Scientist: The target is L-rhamnose mutarotase from a Phycisphaerae bacterium, and the binder is a 63-residue minibinder.

Target sequence: MTSNAAKPVYGTTNPTPGQVEASGVKRMGSVFALDPEHEQLYRDLHANAWPGIVEQLHKSNIRNFSIFITELAGRKYVVSYYEYIGSDFEADQQAMAEDPETHRWWQALGPCEMPGIDCGEMDPVFLME

Starting binder: MTEEEKEEKFKEAIEEFREVYKENGQKQTLSSMTRFVLQRFVKQDDYEMGVFAFKKLNELKKQ

Structure prediction before any mutation:
Amino acid sequence: MTSNAAKPVYGTTNPTPGQVEASGVKRMGSVFALDPEHEQLYRDLHANAWPGIVEQLHKSNIRNFSIFITELAGRKYVVSYYEYIGSDFEADQQAMAEDPETHRWWQALGPCEMPGIDCGEMDPVFLME
Amino acid sequence: MTEEEKEEKFKEAIEEFREVYKENGQKQTLSSMTRFVLQRFVKQDDYEMGVFAFKKLNELKKQ
């Protein structure tokens, strides 16, 4: 559409990456397309997430995890937000992958995702605590 | 499973990811690769490869 990509703009309500790191809280957004045939399964699983899953998320320094479902242009999407309060994100993510109950949880959720329709990294643009 | 066998399975999963995303005209990002490859091994109930693949992809993120 345009010949130039937009650039990040930092200010009083959009901290720099350095300021984010110094704050100790990293905020993550995620979007992917939801298979409509498995929307009910997705909802059922997340209404009563297995206690071990919630515990592992906490152990991996995940906080304030919220998940939403919406529809745009006839397609369902899962939109999620969470906060990370740890110091080594990749290690905390690896701990989740090594948790056998998390493996089983991901298997249960696998049918709900439409492959190949997701966002990349989301850019933060506004923060008000 | 040997390290060489894990590496070969990982390469096969990456090749599949690239073909699927190319065929569908979809953007290939590290995030989409991670989701695809992980789901492939999780769906196969291959815990060892799920752990291995995630580690390999995390190493790529740090580079």
């Amino acid at each position: 559409m345009t010949s130039n990509a937009a650039k990040p703009v930092y200010g009083t309500t959009n901290p720099t990456p350095g300021q984010v790191e110094a704050s100790g809280v990293k905020r993550m957004g995620s979007v992917f397309a939801l298979d409509p045939e498995h929307e009910q399964l997705y909802r059922d699983l997340h209404a009563n997430a297995w206690p071990g899953i919630v515990e592992q998320l906490h152990k991996s320094n995940i906080r304030n995890f919220s998940i939403f479902i919406t529809e745009l242009a006839g397609r369902k999407y899962v939109v999620s937000y969470y906060e990370y309060i740890g110091s080594d994100f990749e290690a905390d993510q690896q701990a989740m992958a090594e948790d056998p109950e998390t493996h089983r949880w991901w298997q249960a959720l696998g049918p709900c995702e439409m492959p190949g329709i997701d966002c990349g990294e989301m850019d933060p643009v506004f923060l008000m605590e | 499973m040997t390290e060489e066998e894990k590496e070969e399975k990982f390469k096969e999963a990456i090749e599949e990811f690239r073909e699927v995303y190319k065929e569908n005209g979809q953007k290939q990002t590290l995030s989409s690769m991670t989701r695809f490859v992980l789901q492939r091994f999780v769906k196969q109930d291959d815990y060892e490869m799920g752990v291995f693949a995630f580690k390999k992809l995390n190493e790529l993120k740090k580079q």

What is the site like?

Colleague: It spans a helical stretch of the target from Glu90 to Gln107, an acidic loop from Glu113 to Glu121, and Phe32 on a strand. The structures, and whether each replacement strengthens, weakens or maintains binding, are computed rather than measured.

Scientist: What does Arg35Val+Lys62Tyr do, in helices 2 and 3?

Colleague: It is expected to reduce affinity. Arg35 lies against target Phe32 and forms salt bridges with Glu113 and Asp118, whereas valine only grazes Glu113. Tyr62 trades a salt bridge with target Asp88 for contact with Phe89, and helix 3 loses hydrogen bonds. Lost charge pairing is a plausible cause, at either position.

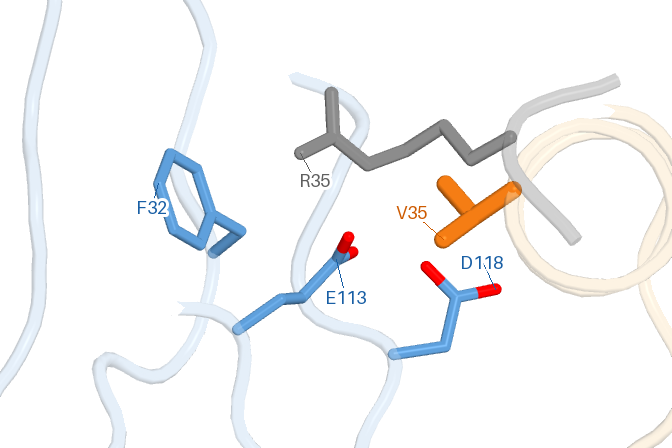
Arg35Val, with the old side chain gray, the new one orange, and target Phe32, Glu113 and Asp118 blue. These views use one predicted model apiece and draw its polar contacts as dashes; only those that persist from model to model count as bonds in the text.

Scientist: And Phe54Trp+Lys55Gln, in helix 3?

Colleague: Lower affinity is predicted. Phe54 touches target Gln93, Ala97 and Trp106, and the Lys55 backbone hydrogen-bonds to target Gln94. The mutant cannot be placed reliably. Tryptophan may be too bulky, but its effect isn't isolated.

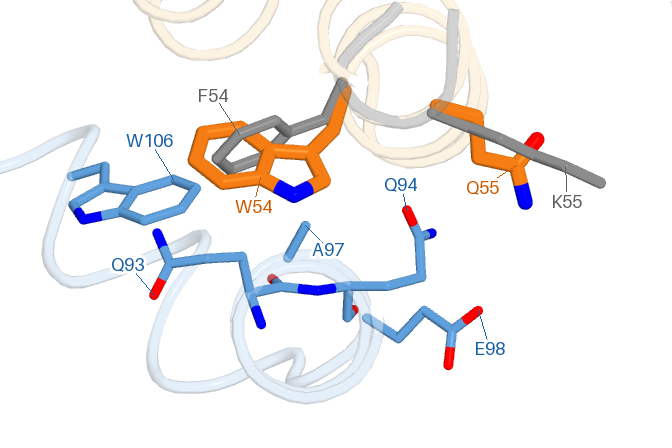
Phe54Trp+Lys55Gln, with target Gln93, Gln94, Ala97, Glu98 and Trp106.

Scientist: What about Val51His, in the same helix?

Colleague: That is expected to reduce affinity sharply. Val51 rests against target Glu98, its backbone bonding to Gln94. No dependable arrangement emerges with histidine, whose larger, polar ring may fit poorly against the target helix.

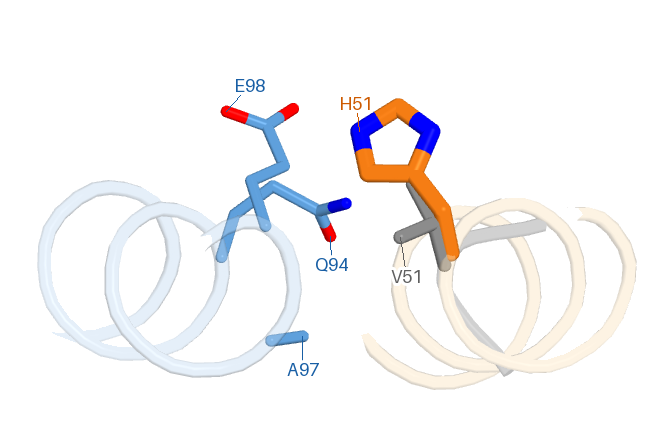
Val51His laid onto the earlier design's pose, with target Gln94, Ala97 and Glu98.

Scientist: How does Arg35Ala+Gln39Glu fare, in helix 2?

Colleague: Predicted affinity falls steeply, and the binding geometry is uncertain. Alanine cannot make arginine's salt bridges, while Glu39 puts negative charge where glutamine brushes target Trp106, Gly110 and Glu113. Both could suit the acidic loop badly.

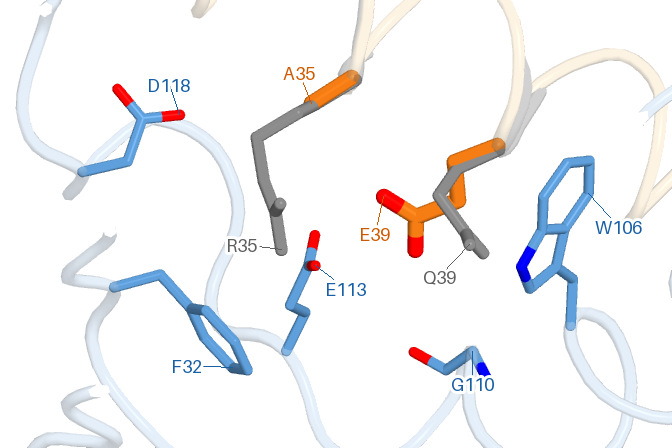
Arg35Ala+Gln39Glu laid onto the earlier pose, with target Phe32, Trp106, Glu113 and Asp118.

Scientist: And Arg35Asn+Val51Met?

Colleague: A large reduction in affinity is expected, with no trustworthy placement. Asparagine lacks the charge to pair with target Glu113 and Asp118, and methionine lengthens the side chain beside target Glu98. Either could be responsible.

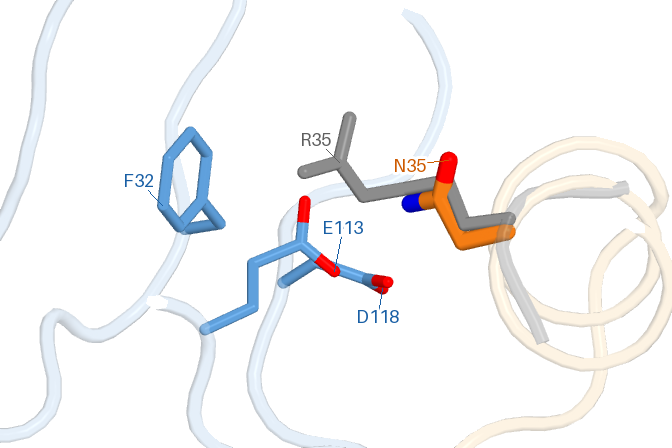
Arg35Asn laid onto the earlier pose, with target Phe32, Glu113 and Asp118.

Scientist: What of Asp45Leu+Lys61Ile, in a loop and helix 3?

Colleague: It is expected to reduce affinity greatly. Asp45 hydrogen-bonds to target His103 and Gln107, which leucine's side chain cannot do, while Lys61 only skims target Glu90. That points tentatively to position 45, though the mutant's contacts are unresolved.

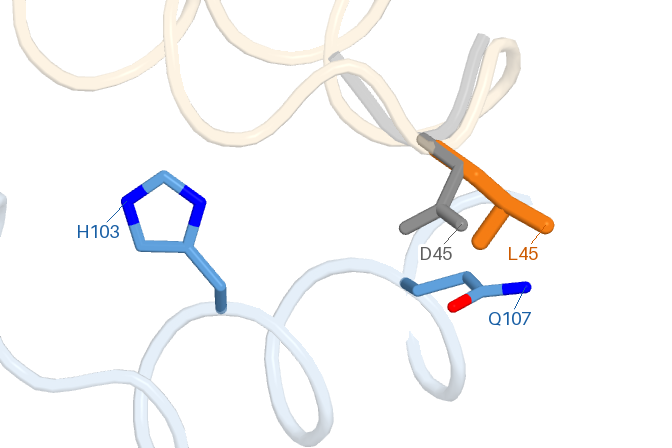
Asp45Leu, with target His103 and Gln107.

Scientist: What does Phe54Leu do?

Colleague: It is expected to enhance affinity, and becomes the incumbent, the design later mutants build on and are compared with. Leucine keeps target Gln93 and exchanges Ala97 and Trp106 for Gln94, while binder Asp45 settles against target Gln107. A smaller hydrophobic side chain may let the helices seat better.

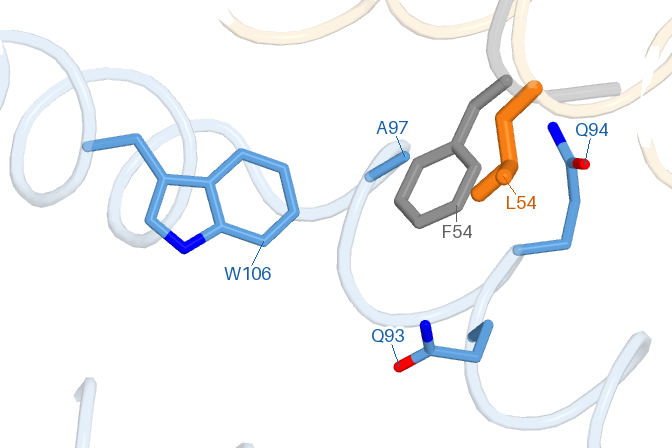
Phe54Leu, with target Gln93, Gln94, Ala97 and Trp106.

Scientist: And Tyr47Leu+Asn58Phe, both in helix 3?

Colleague: Predicted affinity is about unchanged, so the incumbent stays. Hydrogen bonds to the target backbone at Glu98 and Glu90 disappear. Instead, Leu47 meets target Pro100 and His103, and Phe58 meets target Phe89, Glu90 and Gln93. New packing may offset the lost bonds.

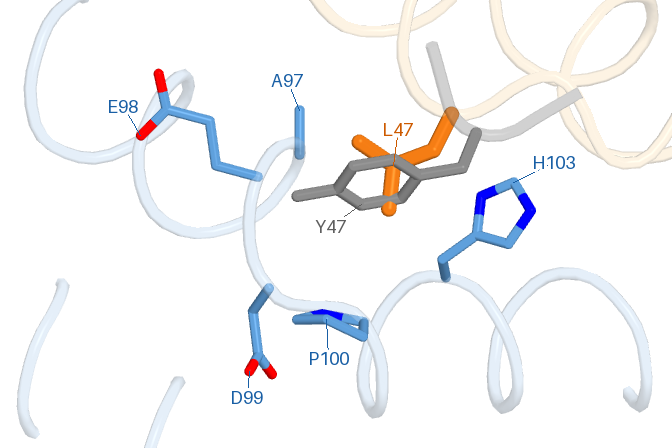
Tyr47Leu, with target Glu98, Pro100 and His103.

Scientist: How about Asp45Tyr?

Colleague: Affinity is expected to drop heavily, and no reliable complex emerges. The bulky ring probably cannot reproduce the short carboxylate's hydrogen bonds to target His103 and Gln107, consistent with the mutant carrying leucine here.

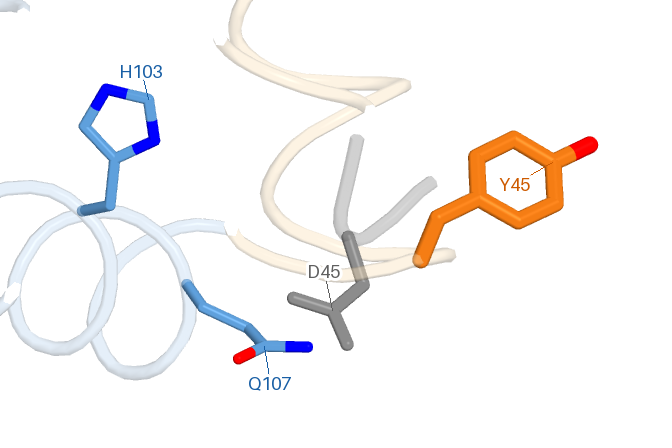
Asp45Tyr, with target His103 and Gln107.

Scientist: And Val42Phe, in helix 2?

Colleague: It is expected to reduce affinity severely. Val42 nestles among target His103, Trp106 and Gln107, its backbone bonding to Gln107. The mutant's position is uncertain, but phenylalanine plausibly overfills that space.

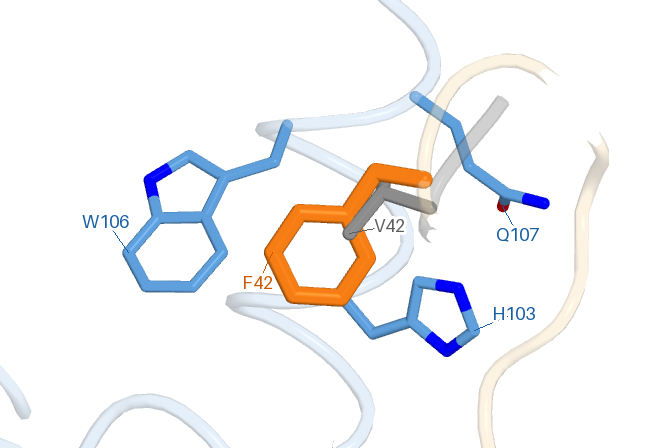
Val42Phe, with target His103, Trp106 and Gln107.

Scientist: What happens with Gly50Arg, in helix 3?

Colleague: Much weaker binding is predicted. Gly50 has no persistent target contact and the mutant has no dependable placement, so contacts don't explain it. There may simply be no room for a long, charged side chain.

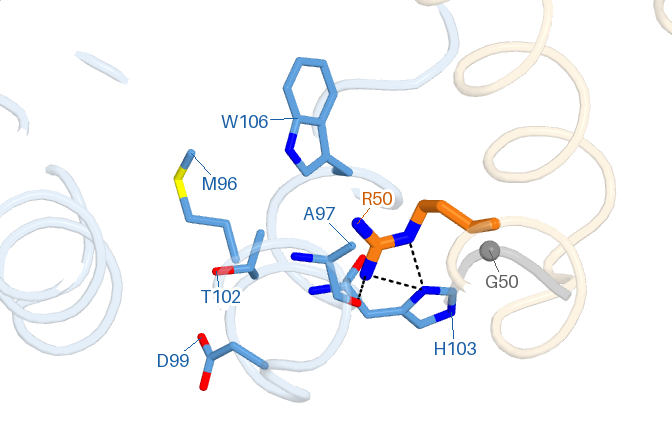
Gly50Arg, with target Met96, Ala97, His103 and Trp106.

Scientist: And Tyr47Met?

Colleague: This replacement is expected to enhance affinity, and joins Phe54Leu in the incumbent. Methionine gives up tyrosine's hydrogen bond to the target Glu98 backbone, keeps His103 and reaches Pro100, while binder Val51 gains target Ala97. A flexible nonpolar chain may suit those rings. Leucine reaches them too, but its pairing with Asn58Phe prevents a clean comparison.

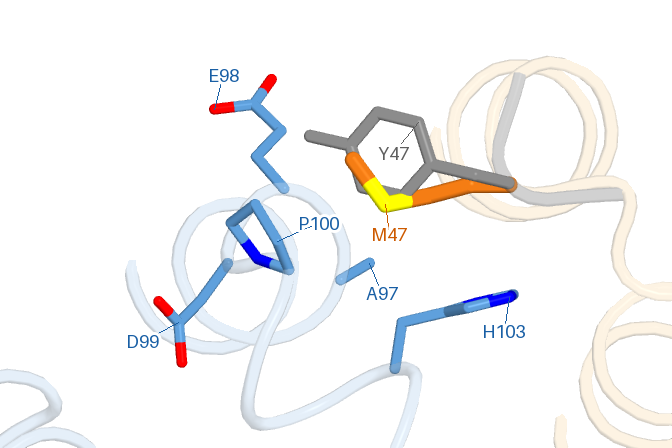
Tyr47Met, with target Glu98, Pro100 and His103.

Scientist: What about Tyr21Phe+Gln26Glu, in helix 1 and the following loop?

Colleague: Enhanced affinity is expected, and both enter the incumbent. Phe21 loses tyrosine's hydrogen bond to target Asp118 but extends its contact from Gly116 to Ile117 and Asp118. Glu26 shifts from target Gly116 onto Ile117 and Asp118, still bonding to the latter's backbone. Binder Asn24, Thr29 and Ser31 gain hydrogen bonds to target Gly116, Asp118 and Glu121, respectively. The target loop seems better held, though neither replacement can take sole credit.

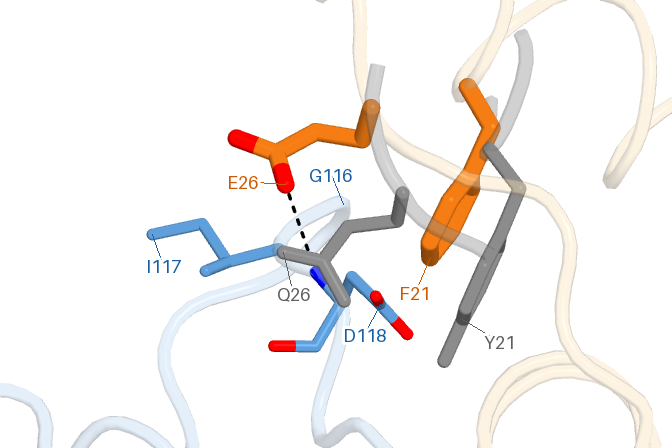
Tyr21Phe+Gln26Glu, with target Gly116, Ile117 and Asp118.

Scientist: How does Leu38Lys fare, in helix 2?

Colleague: It is expected to reduce affinity markedly. Leu38 has no lasting target contact in the incumbent. Lysine reaches target Trp106, and binder Arg35 gains a salt bridge with target Asp118, but binder Phe21 and Asn24 lose contacts with the target loop. A charge here may unsettle the wider fit.

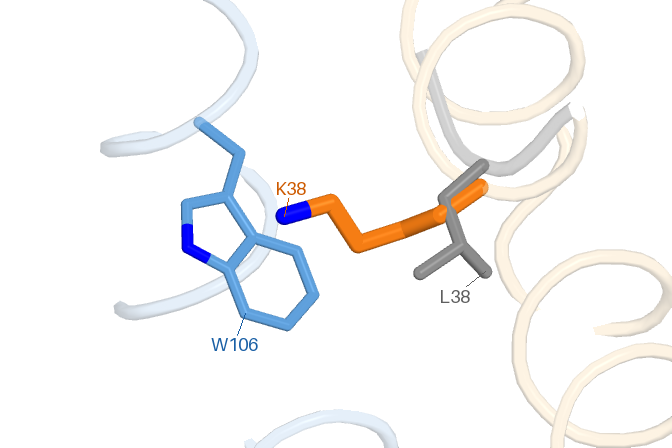
Leu38Lys, with target Trp106.

Scientist: And Phe36His+Asn58Phe, in helices 2 and 3?

Colleague: Predicted affinity is far lower, with no credible arrangement. Phe36 makes no stable target contact, whereas Asn58 touches target Glu90 and now hydrogen-bonds to Gln93. Losing that bond could matter, but this pair cannot establish it.

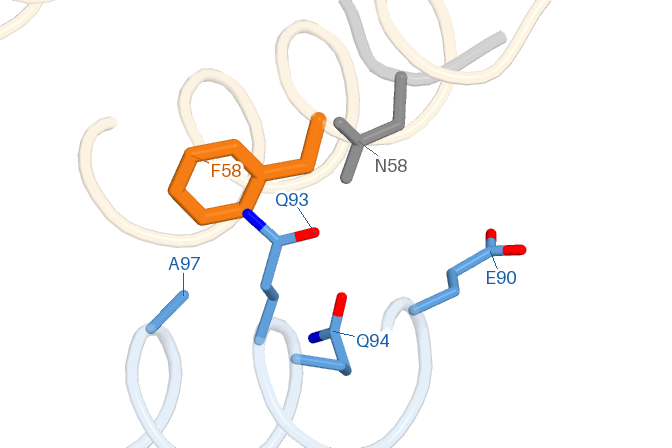
Asn58Phe, with target Glu90, Gln93, Gln94 and Ala97.

Scientist: What does Asn24Ala do, in helix 1?

Colleague: It is expected to reduce affinity. Alanine loses the hydrogen bond to the target Gly116 backbone, and binder Thr29 and Ser31 lose their newly gained bonds too. Asparagine apparently helps align this region.

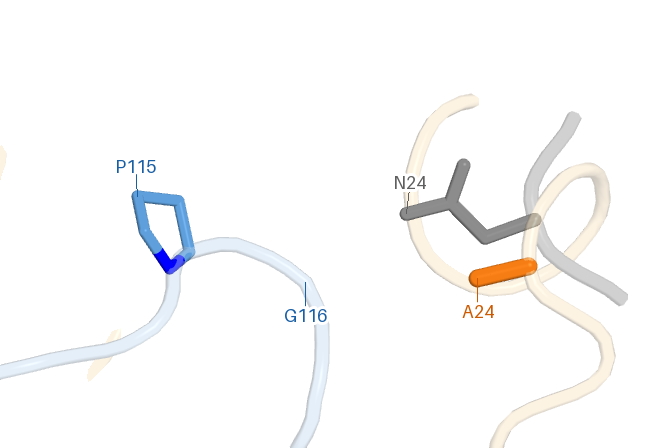
Asn24Ala, with target Pro115 and Gly116.

Scientist: And Phe36His alone?

Colleague: Affinity is expected to stay similar, and the incumbent stands. Neither side chain consistently engages the target. That implicates Asn58Phe, or the combination, in the earlier loss. Since Phe58 is tolerated alongside Leu47 in an older design, its effect probably depends on context.

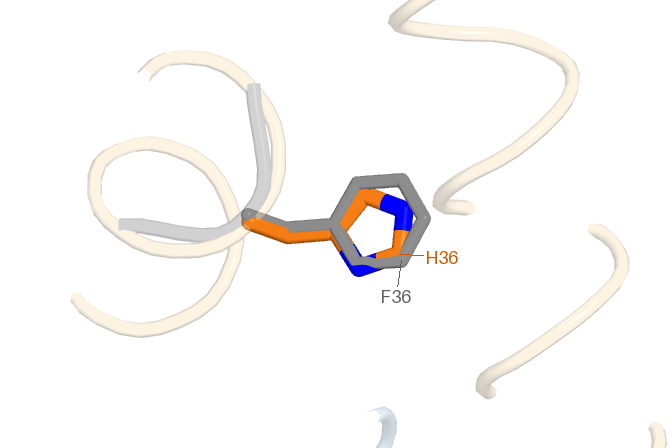
Phe36His, with no target residue near enough to draw.

Scientist: What about Leu54Val?

Colleague: Little change in affinity is predicted, so leucine stays. Valine keeps target Gln93 and Gln94 and adds Ala97, and binder Met47 gains contacts. However, binder Lys55, Asn58 and Lys62 lose polar links to target Gln94, Gln93 and Glu90, respectively. These shifts may cancel.

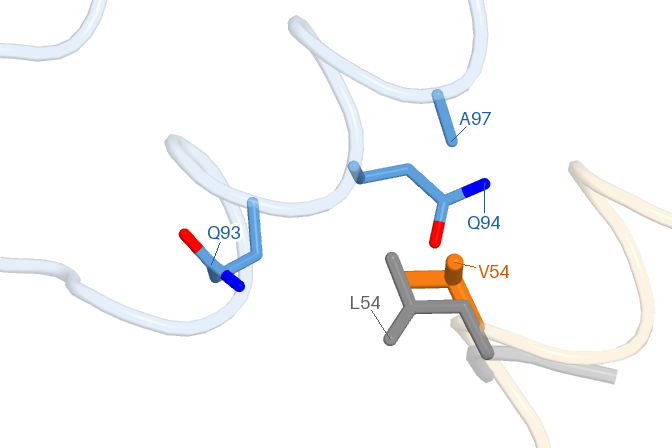
Leu54Val, with target Gln93, Gln94 and Ala97.

Scientist: Which design is best overall?

Colleague: The one carrying Tyr21Phe+Gln26Glu+Tyr47Met+Phe54Leu. Its interface is confidently modelled, and its expected affinity is far above the starting binder's.

Its sequence is: MTEEEKEEKFKEAIEEFREVFKENGEKQTLSSMTRFVLQRFVKQDDMEMGVFALKKLNELKKQ

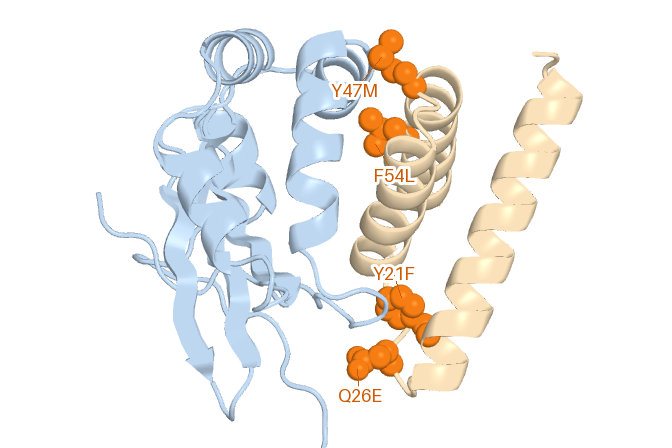
The final complex, with the target pale blue, the binder pale orange and the replaced side chains as orange spheres.

Scientist: So what does this target want from a binder?

Colleague: Against the target's helices, the predictions favor modest nonpolar side chains on the binder: valine at 42 and 51, methionine at 47, and leucine or valine at 54. They also favor keeping Gly50, and Asp45 for its hydrogen bonds to target His103 and Gln107.

Along the acidic loop, they favor binder Phe21 and Glu26 together, Asn24 for bonding to the target backbone, and probably positive Arg35 opposite target Glu113, although Arg35 is never replaced alone. They disfavor bulky side chains at binder positions 42, 45, 50 and 51, large aromatics at 54, and lysine at 38, and suggest caution with phenylalanine at 58.